Engineer: What is the target?

Analyst: It is a CoA-binding protein from a Candidatus Aminicenantes bacterium, possibly just one domain of it.

Engineer: And the site? The binder is a helical minibinder of 90 residues, and these are the sequences.

Target: MVTPEIREALEILKKARTLAVVGATPHQEKYGYKILEALQAAGYQVLPVNPKYDAIAGVTCFPSLQALPLKPEIVVTVVPPEVTARIVDECSQLGLPVIWMQPGSWSEEIVARARDYGLKVVHDLCLLFSLKNLNFPDPSF

Starting binder: SEEYYREVYRLLRKYFGDQEDLIFKFMSVMFDLGDDEEFFEEFMRRFRELMDEWLRNGRRESKEEFARKLRKFMHEFMRRRFREQERRDR

Structure prediction before any mutation:
Amino acid sequence: MVTPEIREALEILKKARTLAVVGATPHQEKYGYKILEALQAAGYQVLPVNPKYDAIAGVTCFPSLQALPLKPEIVVTVVPPEVTARIVDECSQLGLPVIWMQPGSWSEEIVARARDYGLKVVHDLCLLFSLKNLNFPDPSF
Amino acid sequence: SEEYYREVYRLLRKYFGDQEDLIFKFMSVMFDLGDDEEFFEEFMRRFRELMDEWLRNGRRESKEEFARKLRKFMHEFMRRRFREQERRDR
Repeated sequence: MVTPEIREALEILKKARTLAVVGATPHQEKYGYKILEALQAAGYQVLPVNPKYDAIAGVTCFPSLQALPLKPEIVVTVVPPEVTARIVDECSQLGLPVIWMQPGSWSEEIVARARDYGLKVVHDLCLLFSLKNLNFPDPSF
Repeated sequence: SEEYYREVYRLLRKYFGDQEDLIFKFMSVMFDLGDDEEFFEEFMRRFRELMDEWLRNGRRESKEEFARKLRKFMHEFMRRRFREQERRDR
């Protein structure tokens, strides 16, 4: 039913245990907050990344990917494309093999560059919607 | 609400049932916007305007052409949302 690309994204999410969220925020109405709560509730180890904050939702927040105490299996971007571009370069430098770019957090050039680095790229999909809908097309909301 | 999401999903299946990636991405955007009422309501208003225009004009654009327009709309909307959120946070 779903395309091979979406199916692969769902498998990546199923297998992961540790995710970094670049663009995490303490503002509870925003996706960058909601994703932390939902991932924790689902049993993932979540590493918030945002240089503005020391802690978000009771979890230590790190200033950068370089500062993380362990390597995340997925780096999620919830930031403008310009920031995602820098995160792509960092993922390559740090050997972080998977980047998940939320809707609006990407451009064609950024995706192409990430793929040229050999990164596995998921783009333009909401991670939480994907997690709730691993058996699409019978969606859960 | 969950009922509203299901209603939109059924509408998308009605017109784009063979374009599963479009439906998945559209629902992803709705879910991403979630409780951010300002952006959610604007997104849905713009979507309804695009759909109404397409349907009212006798579907002069093919389904595939309209689907590409809708994908472009979603992408541009979600990118703009980030810029507007940054301005409000300043």

Analyst: Binder helices 1 and 2 meet the target's two ends and its stretch from Asp124 to Lys132. Helix 4 lies across the target's loops around Pro80 and Pro103. All structures and outcomes here are computed, with predicted complexes standing in for measurements.

Engineer: Take a binder mutant with Lys25 to Tyr, Met27 to Phe and Asp35 to Glu. How does it compare with the start?

Analyst: The modelled interaction gets much weaker. In helix 2, Tyr25 gains a hydrogen bond to the target's Asp124 and touches its Pro103, but leaves its Leu125. Phe27 and Glu35 keep their predecessors' partners, while binder helix 1 loses some contact with the target's tail. Removing a positive charge beside an aspartate may hurt, though no swap is isolated.

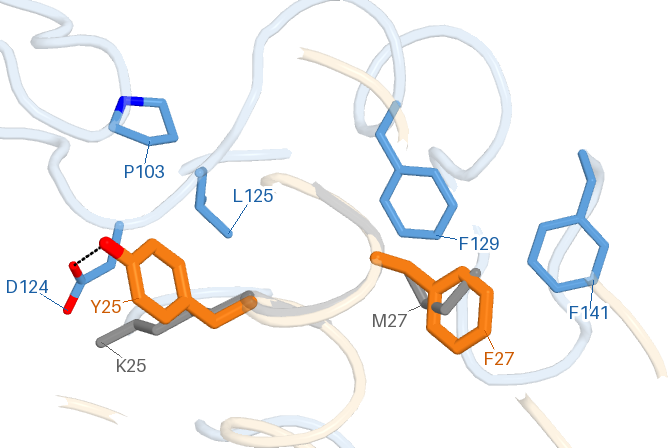
Lys25 to Tyr and Met27 to Phe near the target's Asp124, Leu125 and Phe129, with old side chains gray, new ones orange and target residues blue. In every panel, a dashed line is a polar contact in that particular model; the discussion ignores those that don't recur across predictions.

Engineer: What about Ser28 to Asn, Phe31 to Leu and Glu86 to Val?

Analyst: That mutant is strongly disfavored by the calculation, which cannot place it reliably. Originally, Ser28 hydrogen-bonds to the backbone of the target's Cys126, Phe31 nestles against its Leu128, Phe129 and Phe141, and Glu86 touches its Pro80. Without a trustworthy pose, I can't say which of these contacts survive.

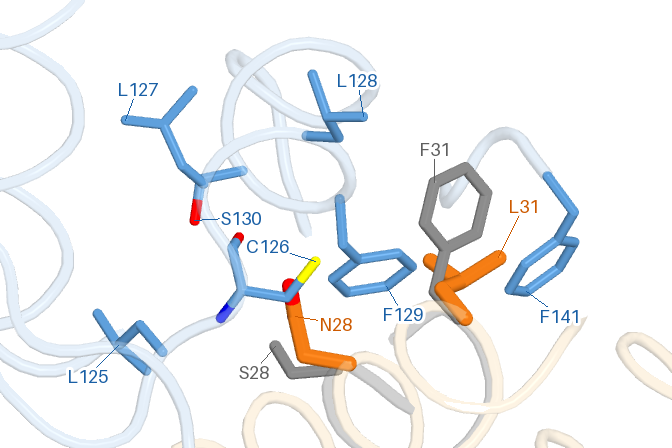
Ser28 to Asn and Phe31 to Leu, overlaid on the earlier design's pose near the target's Cys126, Leu128 and Phe129.

Engineer: And Tyr5 to Met, Lys25 to Arg and Glu86 to Tyr?

Analyst: The modelled interface improves, making this the best design so far, and all three swaps carry forward. Lys25 simply lay against the target's Asp124 and Leu125. Arg25 forms salt bridges with its Glu5 and Asp124 and hydrogen-bonds to the backbone of its His123 and Asp124. In helix 4, Tyr86 adds the target's Val83 to the Pro80 contact, while Met5 in helix 1 still meets its Phe141. Both the polar network and the added nonpolar contact could contribute.

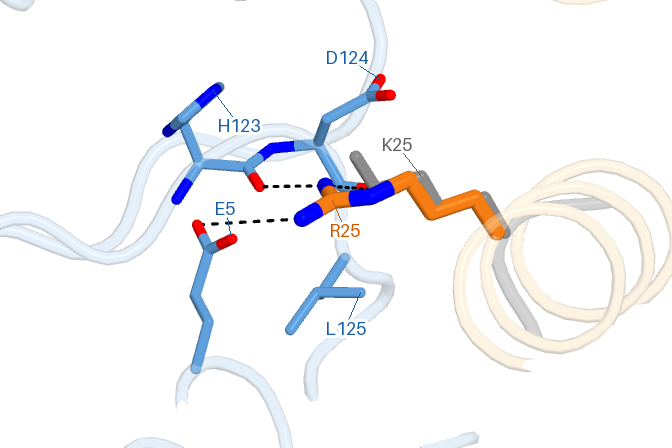
Lys25 to Arg beside the target's Glu5, His123, Asp124 and Leu125.

Engineer: From there, what does Phe82 to Met do alone?

Analyst: The modelled interaction gets stronger, so Met82 joins the best design so far. This helix 4 residue still contacts the target's Val78, Val79, Pro80 and Gly104, though Phe82 also reached its Gln102 and Ser105. The binder's Gln85 and Asp89 gain hydrogen bonds to the target's Lys30 and Tyr53, while Arg25 loses its bridge to the target's Asp124. A flexible side chain may let the helix settle better.

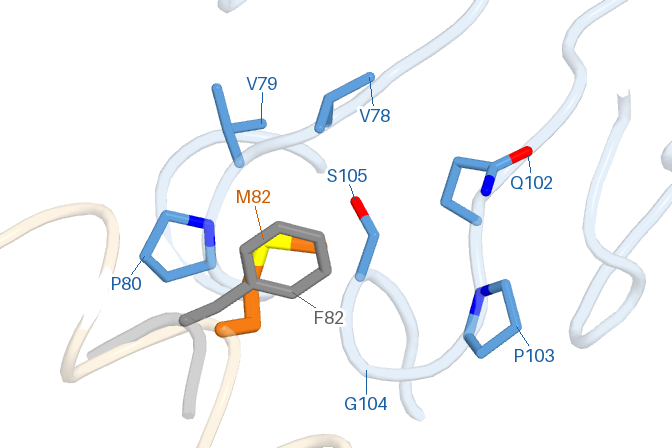
Phe82 to Met among the target's Val78, Val79, Pro80 and Gly104.

Engineer: How about Asp32 to Thr, Met78 to Phe and Arg79 to Leu?

Analyst: The interface deteriorates in the model. Thr32, in helix 2, lacks the aspartate's hydrogen bond to the target's Gln102. In helix 4, Leu79 keeps the target's Pro81 but loses its Gly104, and Phe78 meets its Pro103 as methionine did. The more hydrophobic side chains find no new partners.

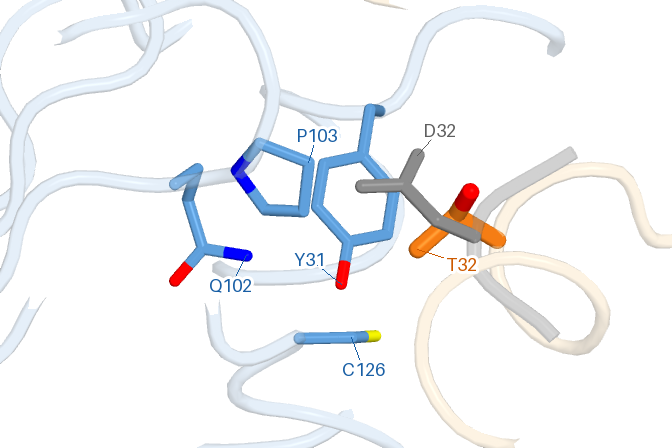
Asp32 to Thr near the target's Tyr31, Gln102 and Cys126.

Engineer: Suppose helix 2 takes Glu20 to Asp, Ser28 to Tyr and Phe31 to Tyr.

Analyst: The calculation disfavors that heavily. The shorter Asp20 loses the backbone hydrogen bonds to the target's Met1 and Val2. Tyr28 gives up the bond to its Cys126, and Tyr31 no longer reaches its Phe141. The binder's Phe24 also loses the target's Leu125 and Phe129, which suggests that a ring at position 28 crowds its neighbor out.

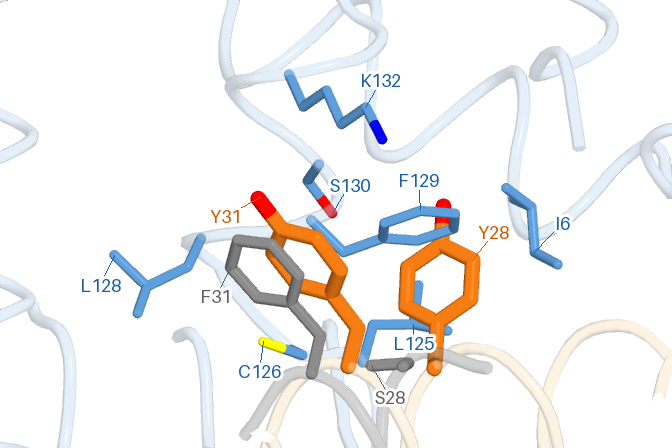
Ser28 to Tyr and Phe31 to Tyr against the target's Leu125, Cys126, Leu128 and Phe129.

Engineer: What happens with only Asp32 to Met?

Analyst: The modelled interaction holds about level, and Asp32 stays. Methionine keeps the target's Tyr31 and Cys126, trading the hydrogen bond to its Gln102 for contact with its Pro103. That bond appears replaceable, so its loss need not explain the Thr32 mutant's result.

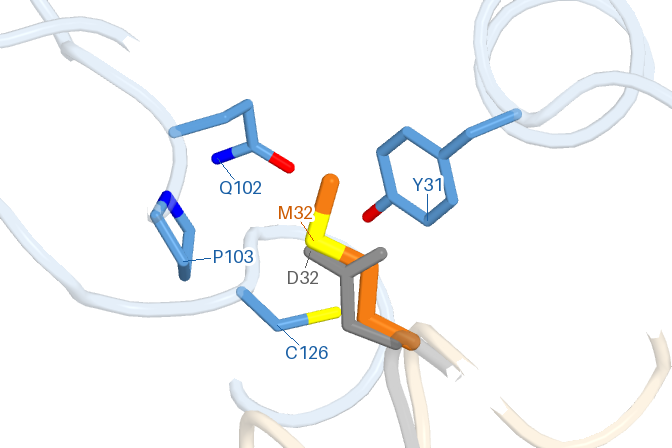
Asp32 to Met beside the target's Tyr31, Gln102, Pro103 and Cys126.

Engineer: And Glu2 to Thr, Arg25 to Lys and Arg83 to Glu?

Analyst: The calculation has no real preference, so none is kept. Position 2 only grazes the target's Phe141 either way. Lys25 retains the target's Leu125 but drops the arginine's salt bridge and backbone bonds. In helix 4, Glu83 puts a like charge beside the target's Glu82, where Arg83 made a salt bridge. The contacts don't explain why this costs so little, but they caution against crediting Arg25 alone for the earlier gain.

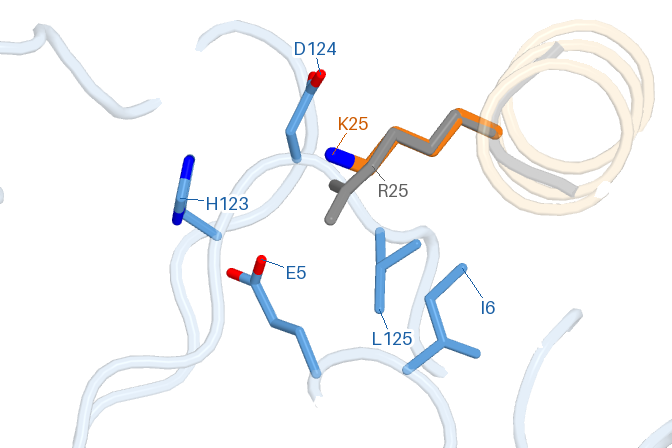
Arg25 to Lys near the target's Glu5, Asp124 and Leu125.

Engineer: What about Arg25 to Phe by itself?

Analyst: Here the modelled interaction gets weaker. The ring rests against the target's Pro103 and Asp124 but cannot bridge to its Glu5 or donate hydrogen bonds to its backbone. A new salt bridge from the binder's Arg71 to the target's Asp124 doesn't make up the difference. Since lysine seems tolerated, I infer that this acidic patch prefers a positive charge.

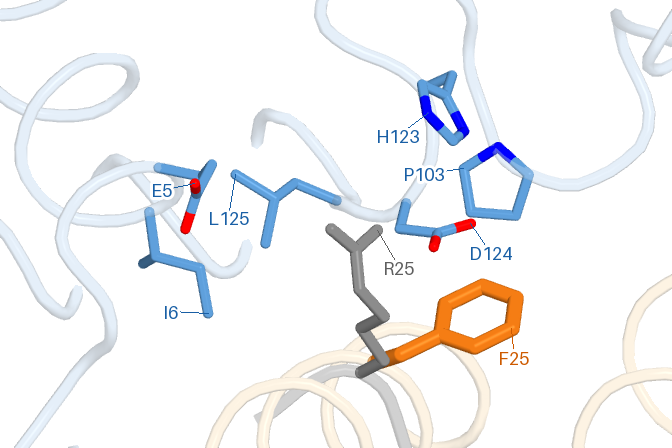
Arg25 to Phe near the target's Glu5, Pro103, Asp124 and Leu125.

Engineer: How does Glu20 to Pro fare?

Analyst: The modelled interface is essentially unchanged, and Glu20 remains. Proline still touches the target's Met1 but loses the backbone hydrogen bonds to its Met1 and Val2. Those bonds seem to matter little, perhaps because a chain end is mobile.

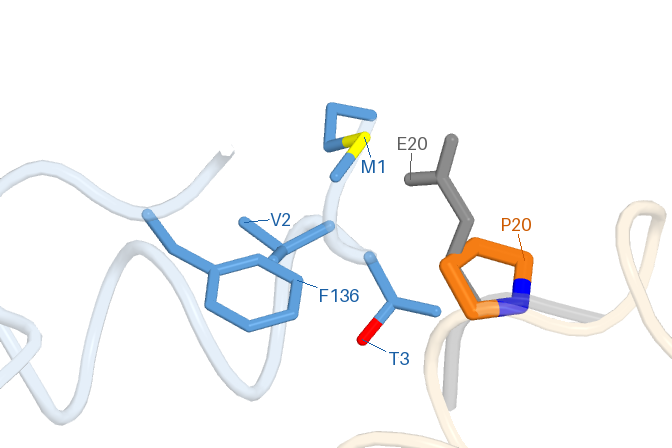
Glu20 to Pro beside the target's Met1, Val2 and Thr3.

Engineer: Take Met74 to Lys, Arg79 to Gln and Arg90 to Gln.

Analyst: This mutant is favored by the calculation and becomes the best design so far, with all three swaps kept. Met74, in helix 4, had no consistent partner, whereas Lys74 forms a salt bridge with the target's Asp124. Gln79 preserves contact with the target's Pro81 and Gly104 and adds a hydrogen bond to its Trp106 backbone. The terminal Gln90 makes a backbone hydrogen bond with the target's Lys52, which arginine only brushed. Elsewhere, the binder's Phe24 and Met27 gain the target's Pro139, and Glu20 loses its backbone bonds. The new polar pairings plausibly help, though I can't divide the credit.

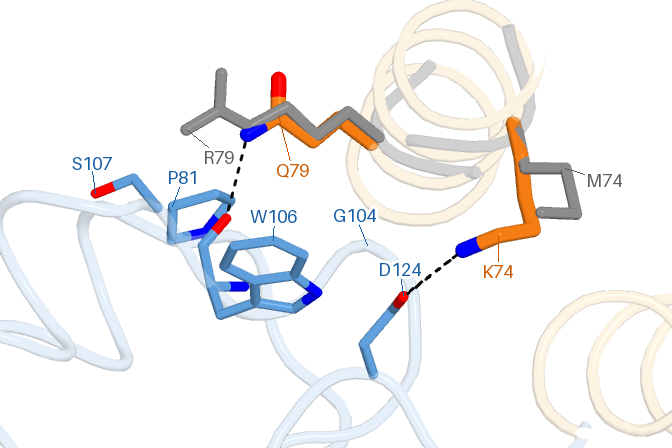
Met74 to Lys and Arg79 to Gln with the target's Pro81, Gly104, Trp106 and Asp124.

Engineer: What follows from Ser28 to Trp, Phe31 to Val and Gln85 to Glu?

Analyst: The modelled interface deteriorates sharply. Trp28 touches more of the target, including Ile6 and Ser130, yet loses the hydrogen bond to its Cys126, and the binder's Phe24 again loses the target's Leu125. Val31 falls short of the target's Leu128, while Glu85 bonds to the backbone of its Tyr31 in place of Lys30. Bulk at position 28 again looks disruptive, although position 31 changes too.

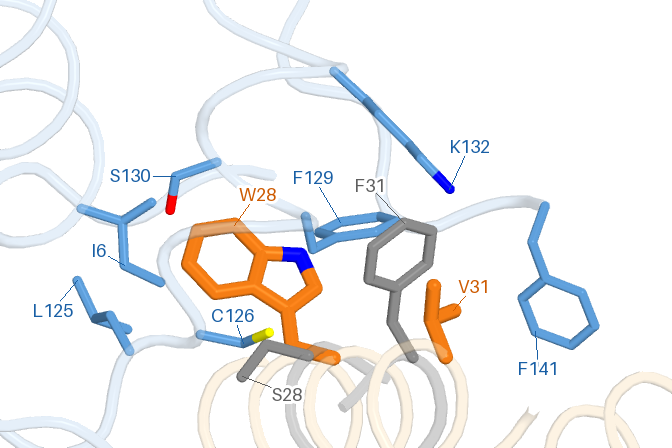
Ser28 to Trp and Phe31 to Val near the target's Ile6, Leu125, Cys126 and Phe129.

Engineer: And Phe31 to Leu, Met78 to Lys and Met82 to Trp?

Analyst: A far weaker interaction is predicted. Leu31 keeps the target's Leu128 and Phe129, and Lys78 keeps its Pro103 while adding Gly104. Trp82 retains methionine's partners, reaches the target's Tyr31 and hydrogen-bonds to its Pro103 backbone. These contacts don't account for the drop. A charge against proline, an oversized ring at 82 or the missing ring at 31 could each be responsible.

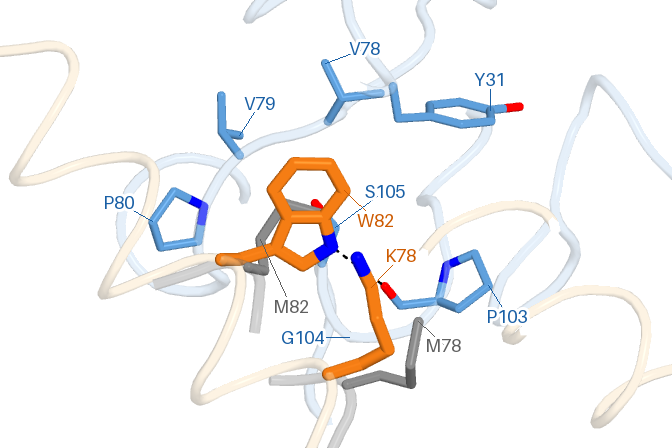
Met78 to Lys and Met82 to Trp among the target's Tyr31, Val79, Pro80 and Pro103.

Engineer: How about Asp21 to Leu, Phe31 to Tyr and Asn57 to Ser?

Analyst: The modelled interaction is about as strong as before, and the swaps are not adopted. In helix 2, Leu21 removes a like charge near the target's Glu5 and contacts both that residue and its Ile6. Tyr31 keeps the target's Leu128 and Phe129 and adds Lys132. Position 57, in helix 3, has no regular partner either way. Tyrosine looks acceptable at 31, which points toward Tyr28 in the earlier mutant carrying both.

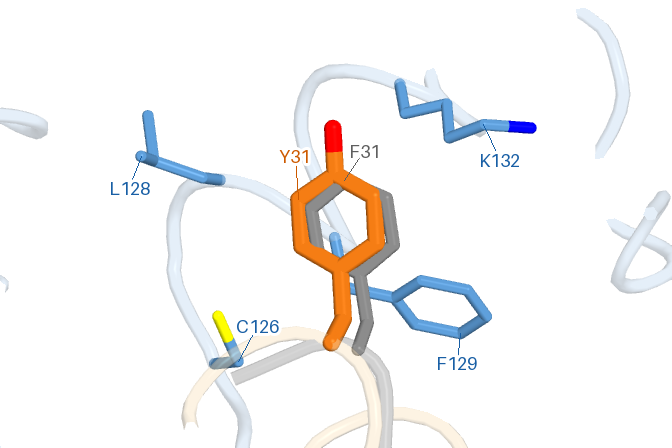
Phe31 to Tyr against the target's Leu128, Phe129 and Lys132.

Engineer: What do Tyr9 to Asn, Asp21 to Asn and Phe31 to Ile give?

Analyst: They are disfavored by the calculation. In helix 1, Asn9 only skims the target's Pro139 and Ser140, where tyrosine lay firmly. Ile31 keeps the target's Phe129 but loses its Leu128. Asn21 replaces charge repulsion with a hydrogen bond to the target's Glu5, apparently too little to offset losing both rings.

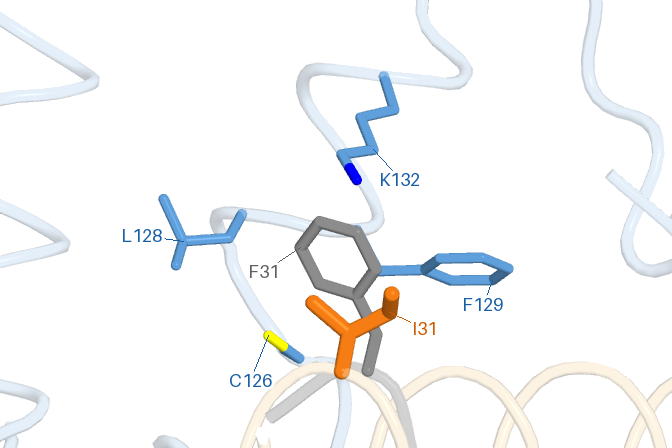
Phe31 to Ile near the target's Leu128 and Phe129.

Engineer: And Arg25 to Leu, Val29 to Ile and Gln79 to Lys?

Analyst: The modelled interaction weakens. Leu25 holds only the target's Leu125, losing the salt bridge and backbone bonds, and Lys79 loses the bond to its Trp106. Ile29 meets the target's Pro103 as valine did, but neighboring Ser28 loses its hydrogen bond to the target's Cys126. This fits a preference for positive charge at 25, without isolating it.

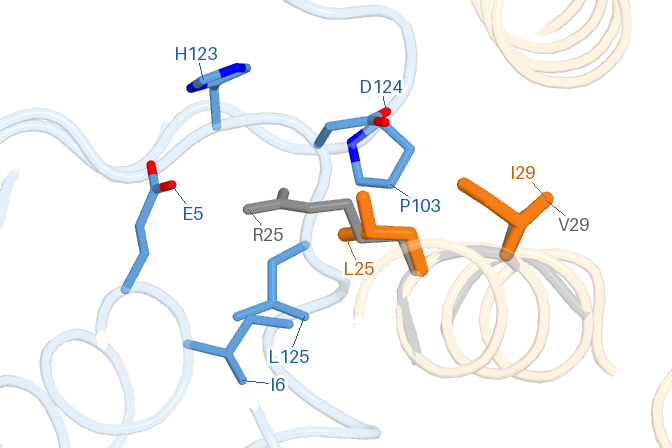
Arg25 to Leu and Val29 to Ile near the target's Glu5, Pro103, Asp124 and Leu125.

Engineer: What does Asp52 to Leu do?

Analyst: The modelled interface deteriorates. Neither side chain at this helix 3 position keeps contact with the target, so there is no direct explanation. The binder's Tyr9, Phe24 and Arg25 lose the target's Pro139, Asn133 and Leu125 respectively, possibly through a shift in the helical bundle.

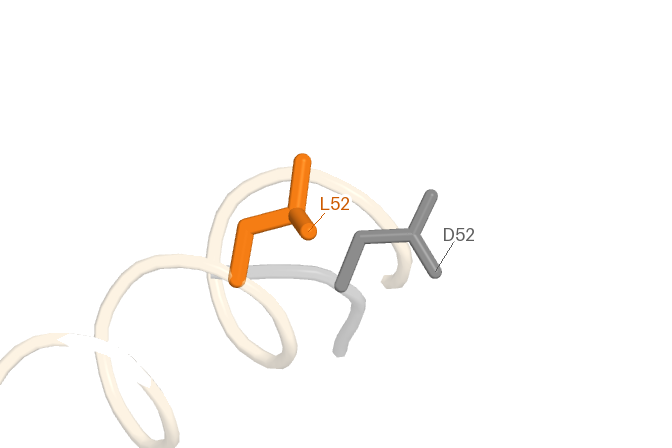
Asp52 to Leu, with the old binder overlaid on the new pose and no target residue near enough to draw.

Engineer: Which design comes out best overall?

Analyst: The one carrying Tyr5 to Met, Lys25 to Arg, Met74 to Lys, Arg79 to Gln, Phe82 to Met, Glu86 to Tyr and Arg90 to Gln. Its modelled interaction is much stronger than the start's, and its interface is confidently predicted.

Final binder: SEEYMREVYRLLRKYFGDQEDLIFRFMSVMFDLGDDEEFFEEFMRRFRELMDEWLRNGRRESKEEFARKLRKFKHEFMQRRMREQYRRDQ

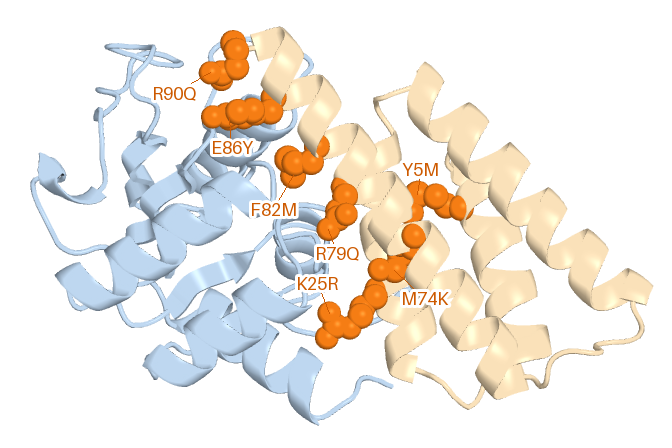
The whole final complex, with the target pale blue, the binder pale orange and side chains that differ from the start as orange spheres.

Engineer: So what does this target want from a binder?

Analyst: On helix 2, the predictions favor aromatic rings at 24 and 31 against the target's hydrophobic Leu125, Leu128 and Phe129, with a small serine at 28 bonding to its Cys126 backbone. They favor positive charge at 25, beside the target's Glu5 and Asp124, and the best design adds Lys74 there. On helix 4, they favor flexible Met82 against the target's Val78 to Pro80, with Tyr86 and hydrogen-bonding Gln79 as likely contributors. Tyr9 covers the target's tail, while binder positions 20 and 32 allow some variation.

They argue against uncharged side chains at 25, bulk at 28 and aliphatic replacements at 31, though most of that evidence comes from combined swaps. Leucine at 52 is disfavored even away from the interface, and extra contacts alone do not ensure stronger predicted binding.